Researcher: How does a minibinder grip a surface where arginines and lysines sit among serine-rich loops and a few hydrophobic side chains? That is the problem at this site on RecO, a DNA repair protein from Verrucomicrobiota.

The target sequence is: METTNAILLRKRKLSDTSLIVSWCTESLGCIETVARGARRPKSVFAGKLDLFFEVEIQIKRSRKSNLHTLTEAVLRNPFAGIREDYLRTQAASYFVQWLELSTEPEHPAPELFHLLQRAFGFLDREKASARAVRHFEAELARLTGVHDAAILRSDPAAALAGLFGRMPRGRAALLKALA

The starting binder, of 94 residues, is: SEDEELIEIVIEQLRFNGPGGAAVYYMNVIEAFQDDPEIHKEFYEYLKKDKKERKKIVKILELIKKNEELKELAIENYGEEVYEIALKFLKLLQ

Backbone model:
């Protein structure tokens, strides 16, 4: 049994009663869990599992696969402001896409968890903007190995794309919407 | 064409092997069949009821079967045993 703070990145239906949930965790990297019974009205997970929620989770590791079992969840922060307008939700989803592209499964990166936590804290309180997007990209680039301050100031997204070989598909649409 | 665009998307998803892509999600669930036959049963029963999701996974698995680069990426990421489990699951869904 392992416990960590985590942010819910994605959720998908496994069955009529269960979910598969993807997490960015503080201590275990990005992991996936089956949340059995999570879709039942009286689930022990009721009210605790939604996009962008910060949750303290307990898991039981699988022996043969990277799909673990979620055993406990305690809601820490729903970042409710993210859902108050479409652009904040779109920006949060974009940040999740970058985090997913910049990490390997189950590779611990507490600094990336903390970056996402701060970014969601910002989107909880403030409107999304192109400046906030570029700030996130610059911080992510710095944390993943880009050291050139001039590059970080001018085009951090290009630096990230060069490092990871691709760009999130939602960037153009988000920036257009923020214009 | 639509198939060419989807192949490129799935190539990117498998190449990066992150949980955000549908192809990676489906292959991760299929990989878990080795550990937990209840996951197999639950997912299969769900896909029988959800025609849209079933069509999506069937299309992605068909591309992985037919396209050499996708097959090679799937085997590289998951091994031949999981690839074969995915092909068996594809047959079951059809």
């Amino acid at each position: 049994m392992e416990t960590t703070n985590a942010i819910l990145l994605r959720k998908r239906k496994l069955s009529d009663t269960s979910l598969i949930v993807s997490w960015c965790t503080e201590s275990l990297g990005c992991i996936e869990t089956v949340a059995r019974g999570a879709r039942r009205p009286k689930s022990v997970f009721a009210g605790k599992l939604d996009l962008f929620f910060e949750v303290e989770i307990q898991i039981k590791r699988s022996r043969k696969s990277n799909l673990h079992t979620l055993t406990e969840a305690v809601l820490r922060n729903p970042f409710a402001g993210i859902r108050e307008d479409y652009l904040r939700t779109q920006a949060a989803s974009y940040f999740v896409q970058w985090l997913e592209l910049s990490t390997e499964p189950e590779h611990p990166a507490p600094e990336l968890f903390h970056l996402l936590q701060r970014a969601f804290g910002f989107l909880d309180r403030e409107k999304a903007s192109a400046r906030a997007v570029r700030h996130f990209e610059a911080e992510l680039a710095r944390l993943t190995g880009v050291h050139d301050a001039a590059i970080l100031r001018s085009d951090p997204a290009a630096a990230l794309a060069g490092l990871f070989g691709r760009m999130p598909r939602g960037r153009a649409a988000l920036l257009k919407a923020l214009a | 064409s639509e198939d060419e665009e989807l192949i490129e998307i799935v190539i990117e998803q498998l190449r990066f092997n992150g949980p955000g892509g549908a192809a990676v999600y489906y292959m991760n669930v299929i990989e878990a069949f080795q550990d937990d036959p209840e996951i197999h049963k639950e997912f299969y029963e769900y896909l029988k009821k959800d025609k849209k999701e079933r069509k999506k996974i069937v299309k992605i698995l068909e591309l992985i079967k037919k396209n050499e680069e996708l097959k090679e990426l799937a085997i590289e990421n998951y091994g031949e045993e999981v690839y074969e489990i995915a092909l068996k699951f594809l047959k079951l869904l059809q």

Modeller: Every structure and binding outcome here comes from computation, not measurement.

Researcher: The binder's F16 packs against the target's L101 and R166, Q34 grazes K64, and E42 hydrogen-bonds to S15 and S18 and pairs with R36. Does F16Q+Q34Y+E42F reduce affinity?

Modeller: Yes, predicted affinity drops sharply, and no reliable pose emerges. Losing both aromatic packing and a polar network could explain it, but the swaps can't be separated.

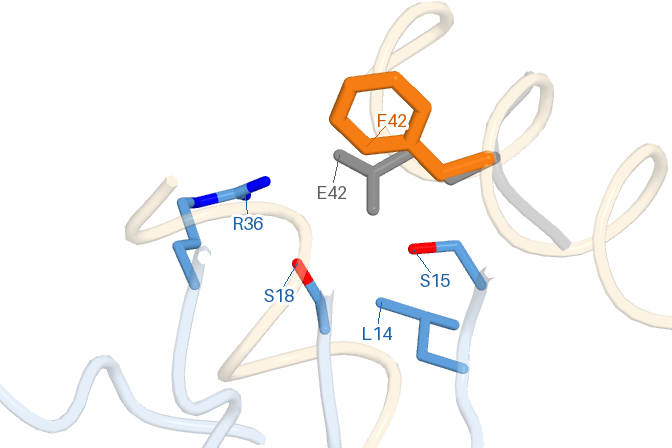
E42F on the earlier pose, with the old side chain gray, the new one orange, and target L14, S15, S18 and R36 blue. In every panel, a dashed line is a polar contact in that particular model; some don't hold up in repeat predictions, and the text doesn't count them.

Researcher: The binder's E31 rests on target S65, and its K49 forms a salt bridge with target D16. What happens with E31L+K49L?

Modeller: Modelled binding gets weaker. L31 lies against target S65 and N66, while L49 hardly reaches D16. The binder's D35 and E42 also lose hydrogen bonds, so the cost may be partly indirect.

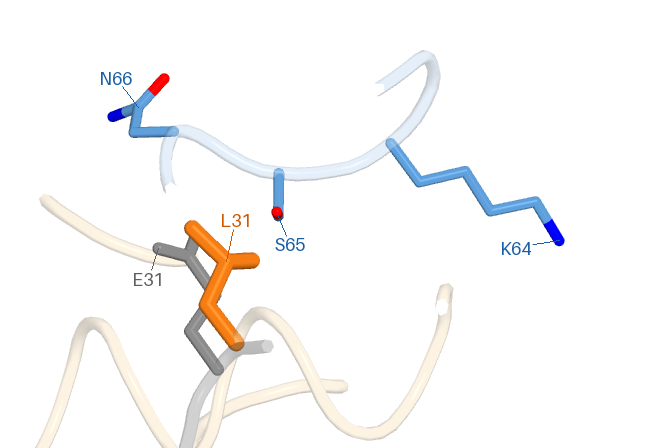
E31L beside target K64, S65 and N66.

Researcher: I39, in binder helix 3, skims target L14, R36 and L67. Changing it along with those same two positions, would one anticipate weaker binding from E31Q+I39W+K49Y?

Modeller: Yes, much weaker binding is anticipated. Tryptophan might crowd that spot, but there is no dependable pose to show a cause.

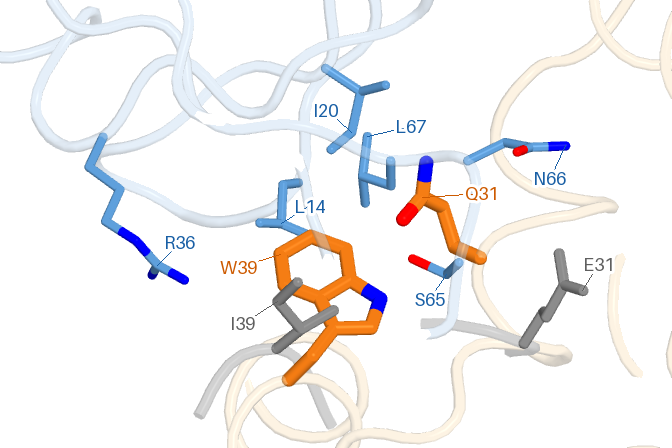
E31Q and I39W on the earlier pose, near target L14, R36, S65 and L67.

Researcher: The binder's A22 just reaches target R12. Y25 lies against R12 and I20 and hydrogen-bonds to the K13 backbone, while F43 covers L14. Does A22D+Y25F+F43W reduce affinity?

Modeller: No, predicted affinity rises greatly, making this mutant the running best. D22, in helix 2, forms a salt bridge with target R12. F25 keeps the packing without the hydrogen bond, and W43 still covers L14. The new charge pair plausibly helps, though it isn't tested alone.

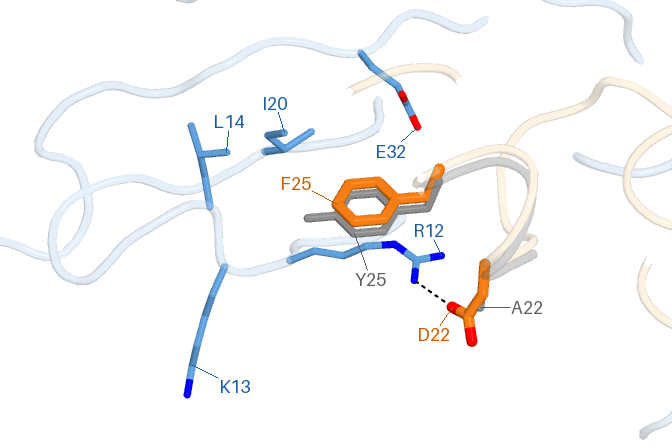
Y25F and A22D with target R12, K13 and I20.

Researcher: The binder's Y46 lies along target K13, L14 and S15, and K49 pairs with D16. What happens if we go with Y46F+K49G?

Modeller: Predicted binding is roughly unchanged, so neither swap is kept. F46 preserves the packing and G49 loses contact, suggesting that this salt bridge contributes little.

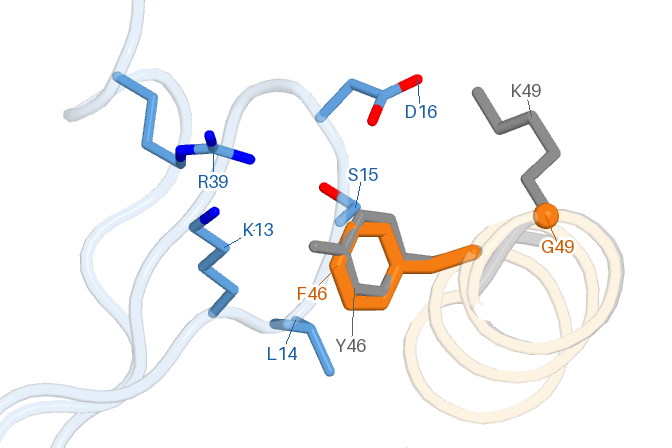
Y46F and K49G near target K13, L14, S15 and D16.

Researcher: G18, in a binder loop, has no lasting target contact. Would one expect G18D to bind less well than the running best?

Modeller: No, better binding is expected, and the swap is carried forward. D18 forms a salt bridge with target R166, which probably outweighs repulsion from the target's nearby E100. Elsewhere, binder E42 gains hydrogen bonds, while binder G20 and N28 lose theirs to target R12 and E32.

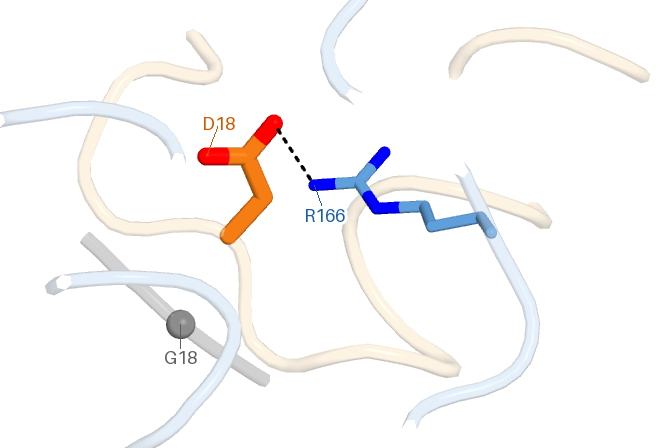
G18D and target R166, with the old binder laid onto the new pose.

Researcher: The binder's E31 touches target S65, D36 pairs with R36, and E42 hydrogen-bonds to S15, T17 and S18. Does E31V+D36Q+E42N lower affinity?

Modeller: Yes, computed affinity falls steeply. The binder docks differently, with V31 on target K11, Q36 grazing D50 and R83, and N42 grazing E84. Removing three acids may undo the charge matching that positions it on this basic surface.

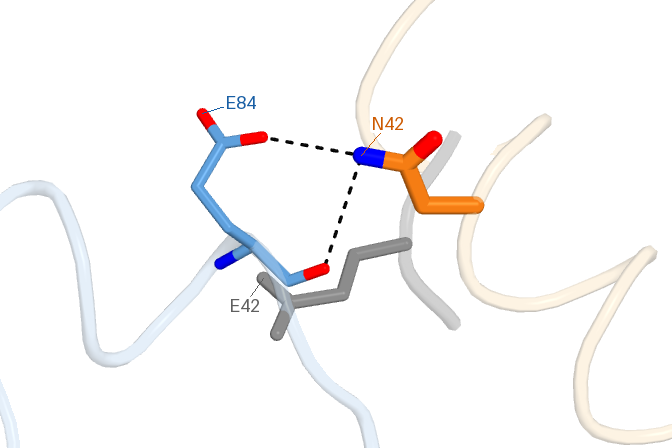
E42N and target E84, with the old binder laid onto the new pose.

Researcher: The binder's F16 now sits on target G165 and R166, and Y26 brushes R12. D35 hydrogen-bonds to target S62 and the backbone of K64 and S65. What happens with F16I+Y26F+D35N?

Modeller: Predicted binding gets far weaker. I16 retains only R166, F26 still brushes R12, and N35 holds only K64. A neutral amide may suit that target loop less well than a carboxylate, but the lost ring at position 16 could matter too.

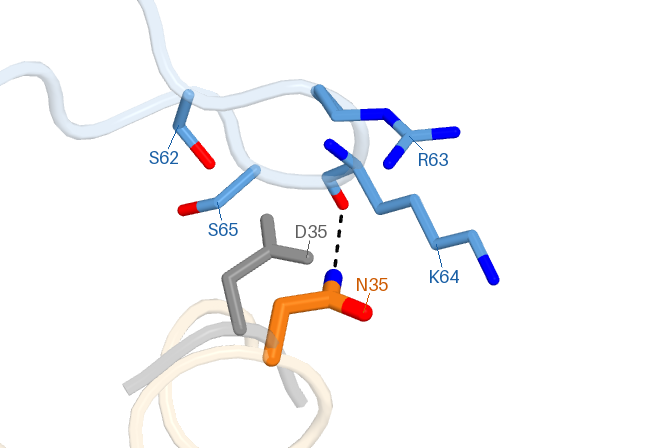
D35N against target S62, R63, K64 and S65.

Researcher: The binder's I39 now leans on target L67, while L92, in helix 6, has no stable target contact. Would one anticipate weaker binding from I39L+L92E?

Modeller: No, better binding is anticipated, and this becomes the running best. Binder L39 and V29 both pack against target L14, and binder Q34 gains a hydrogen bond to the K64 backbone. Improved packing is plausible, although E92, still without a contact, could help through overall charge.

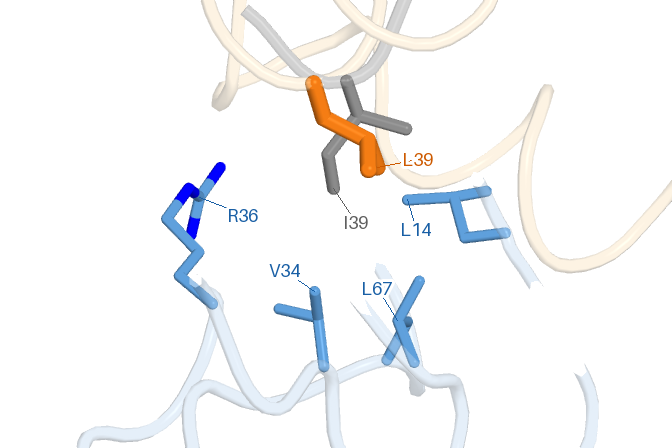
I39L among target L14, V34, R36 and L67.

Researcher: The binder's G21 grazes target R12, and F25 covers R12 and I20. Y46 hydrogen-bonds to target K13 and lies along S15 and D16. Does G21Y+F25S+Y46Q reduce affinity?

Modeller: Yes, a large decrease is predicted. Yet all three make hydrogen bonds: Y21 to target R10 and E100, S25 to R12 and E32, and Q46 to D16. These apparently can't offset lost packing, including the F25 ring and binder V29's contact with target L14.

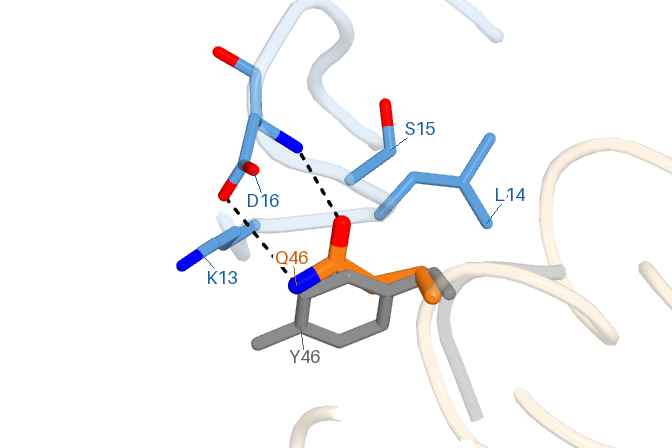
Y46Q alongside target K13, L14, S15 and D16.

Researcher: The binder's L39 sits against target L14. What happens to binding with L39E?

Modeller: It gets much weaker in the model, although E39 forms a salt bridge with target R36. Binder Q34 and D35 lose hydrogen bonds to target K64 and S62. Stripping water from a carboxylate beside hydrophobic residues probably costs more than the pairing returns.

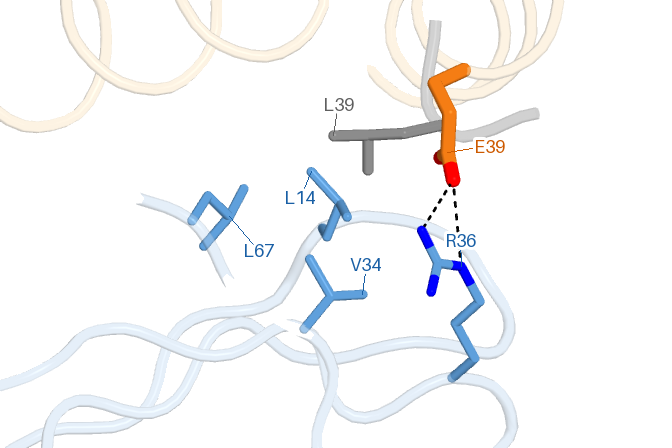
L39E among target L14, V34, R36 and L67.

Researcher: The binder's K49 still pairs with target D16. Would one expect K49R to bind less well?

Modeller: No, comparable binding is expected, and lysine stays. Arginine makes the same salt bridge, apparently adding nothing.

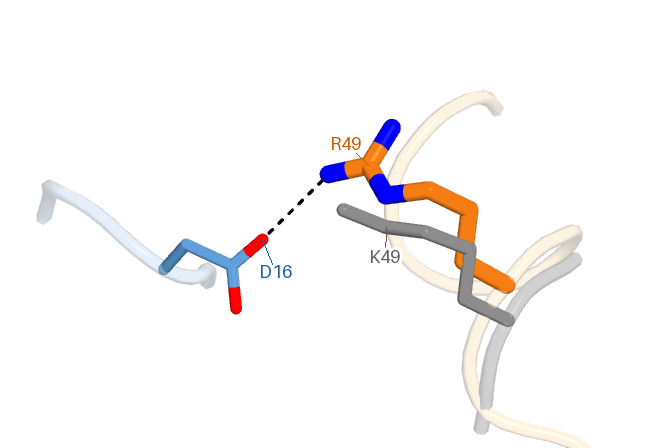
K49R opposite target D16.

Researcher: The binder's Y26 only brushes target R12. Does Y26F alone reduce affinity?

Modeller: No, predicted affinity seems steady, and tyrosine stays. F26 makes the same glancing contact. That points to F16I, D35N or both as the likely trouble in the earlier triple mutant.

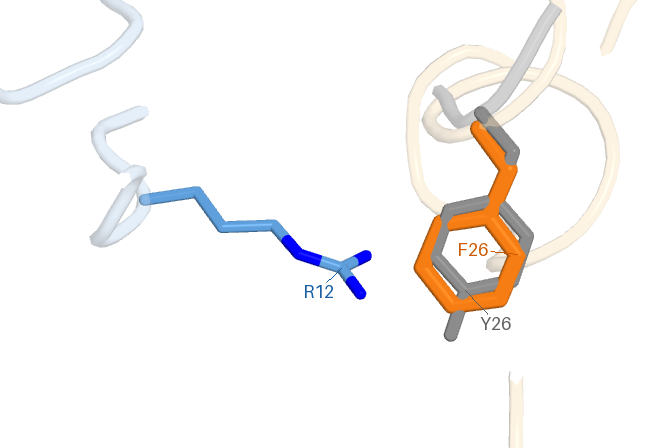
Y26F near target R12.

Researcher: The binder's L39 and W43 both contact target L14. What happens if we restore the starting residues with L39I+W43F?

Modeller: Little changes in predicted binding, so the running best stands. F43 still covers L14, while I39 only skims it. Either hydrophobic pair seems adequate, which cautions against crediting the earlier gains to L39 or W43 alone.

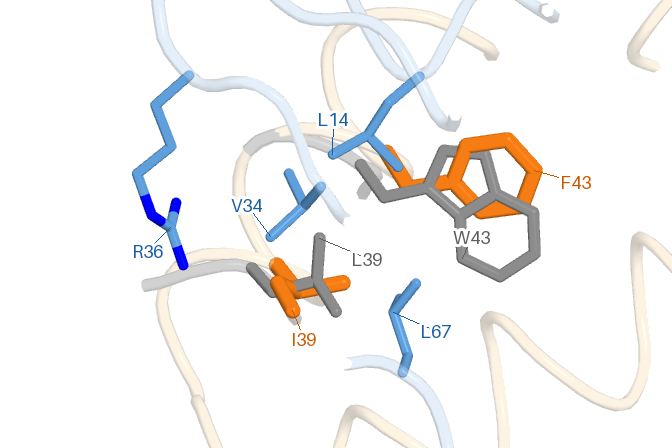
L39I and W43F with target L14, V34, R36 and L67.

Researcher: The binder's A32 nestles against target L67, and E42 hydrogen-bonds to S15, T17 and S18. Would one anticipate weaker binding from A32R+E42W?

Modeller: Yes, far weaker binding is anticipated, with no trustworthy pose. Arginine may be too bulky and positive there, and tryptophan can't accept hydrogen bonds as glutamate does, but neither explanation is isolated.

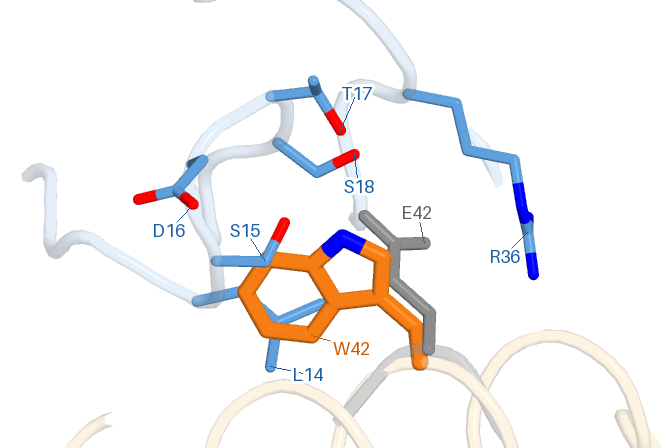
E42W on the earlier pose, near target S15, T17, S18 and R36.

Researcher: Which design ranks highest overall?

Modeller: The one carrying G18D+A22D+Y25F+I39L+F43W+L92E, predicted to bind far better than the start.

Its sequence is: SEDEELIEIVIEQLRFNDPGGDAVFYMNVIEAFQDDPELHKEWYEYLKKDKKERKKIVKILELIKKNEELKELAIENYGEEVYEIALKFLKELQ

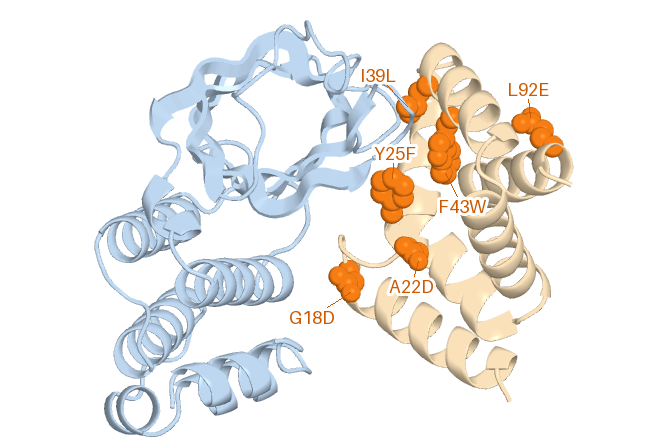
The whole final complex, with the target pale blue, the binder pale orange, and side chains that differ from the start as orange spheres.

Researcher: So what does this target want from a binder?

Modeller: The predictions favor acids facing its arginines: binder D18 and E12 at target R166, D22 and E53 at R12, and D36 at R36. Of these, only D18's benefit is isolated. They also favor keeping binder D35 and E42, whose carboxylates hydrogen-bond to the target loops around S62 and S15.

For packing, they favor rings at binder positions 16, 25, 43 and 46, leucine or isoleucine at 39 near target L14, and probably a small residue at 32. Binder position 49 looks tolerant, and the hydroxyls of Y26 and Y46 seem dispensable. The predictions argue against an acid at 39 and, on the evidence of combined swaps, against removing interface acids or trading rings for smaller polar side chains, even when new hydrogen bonds appear.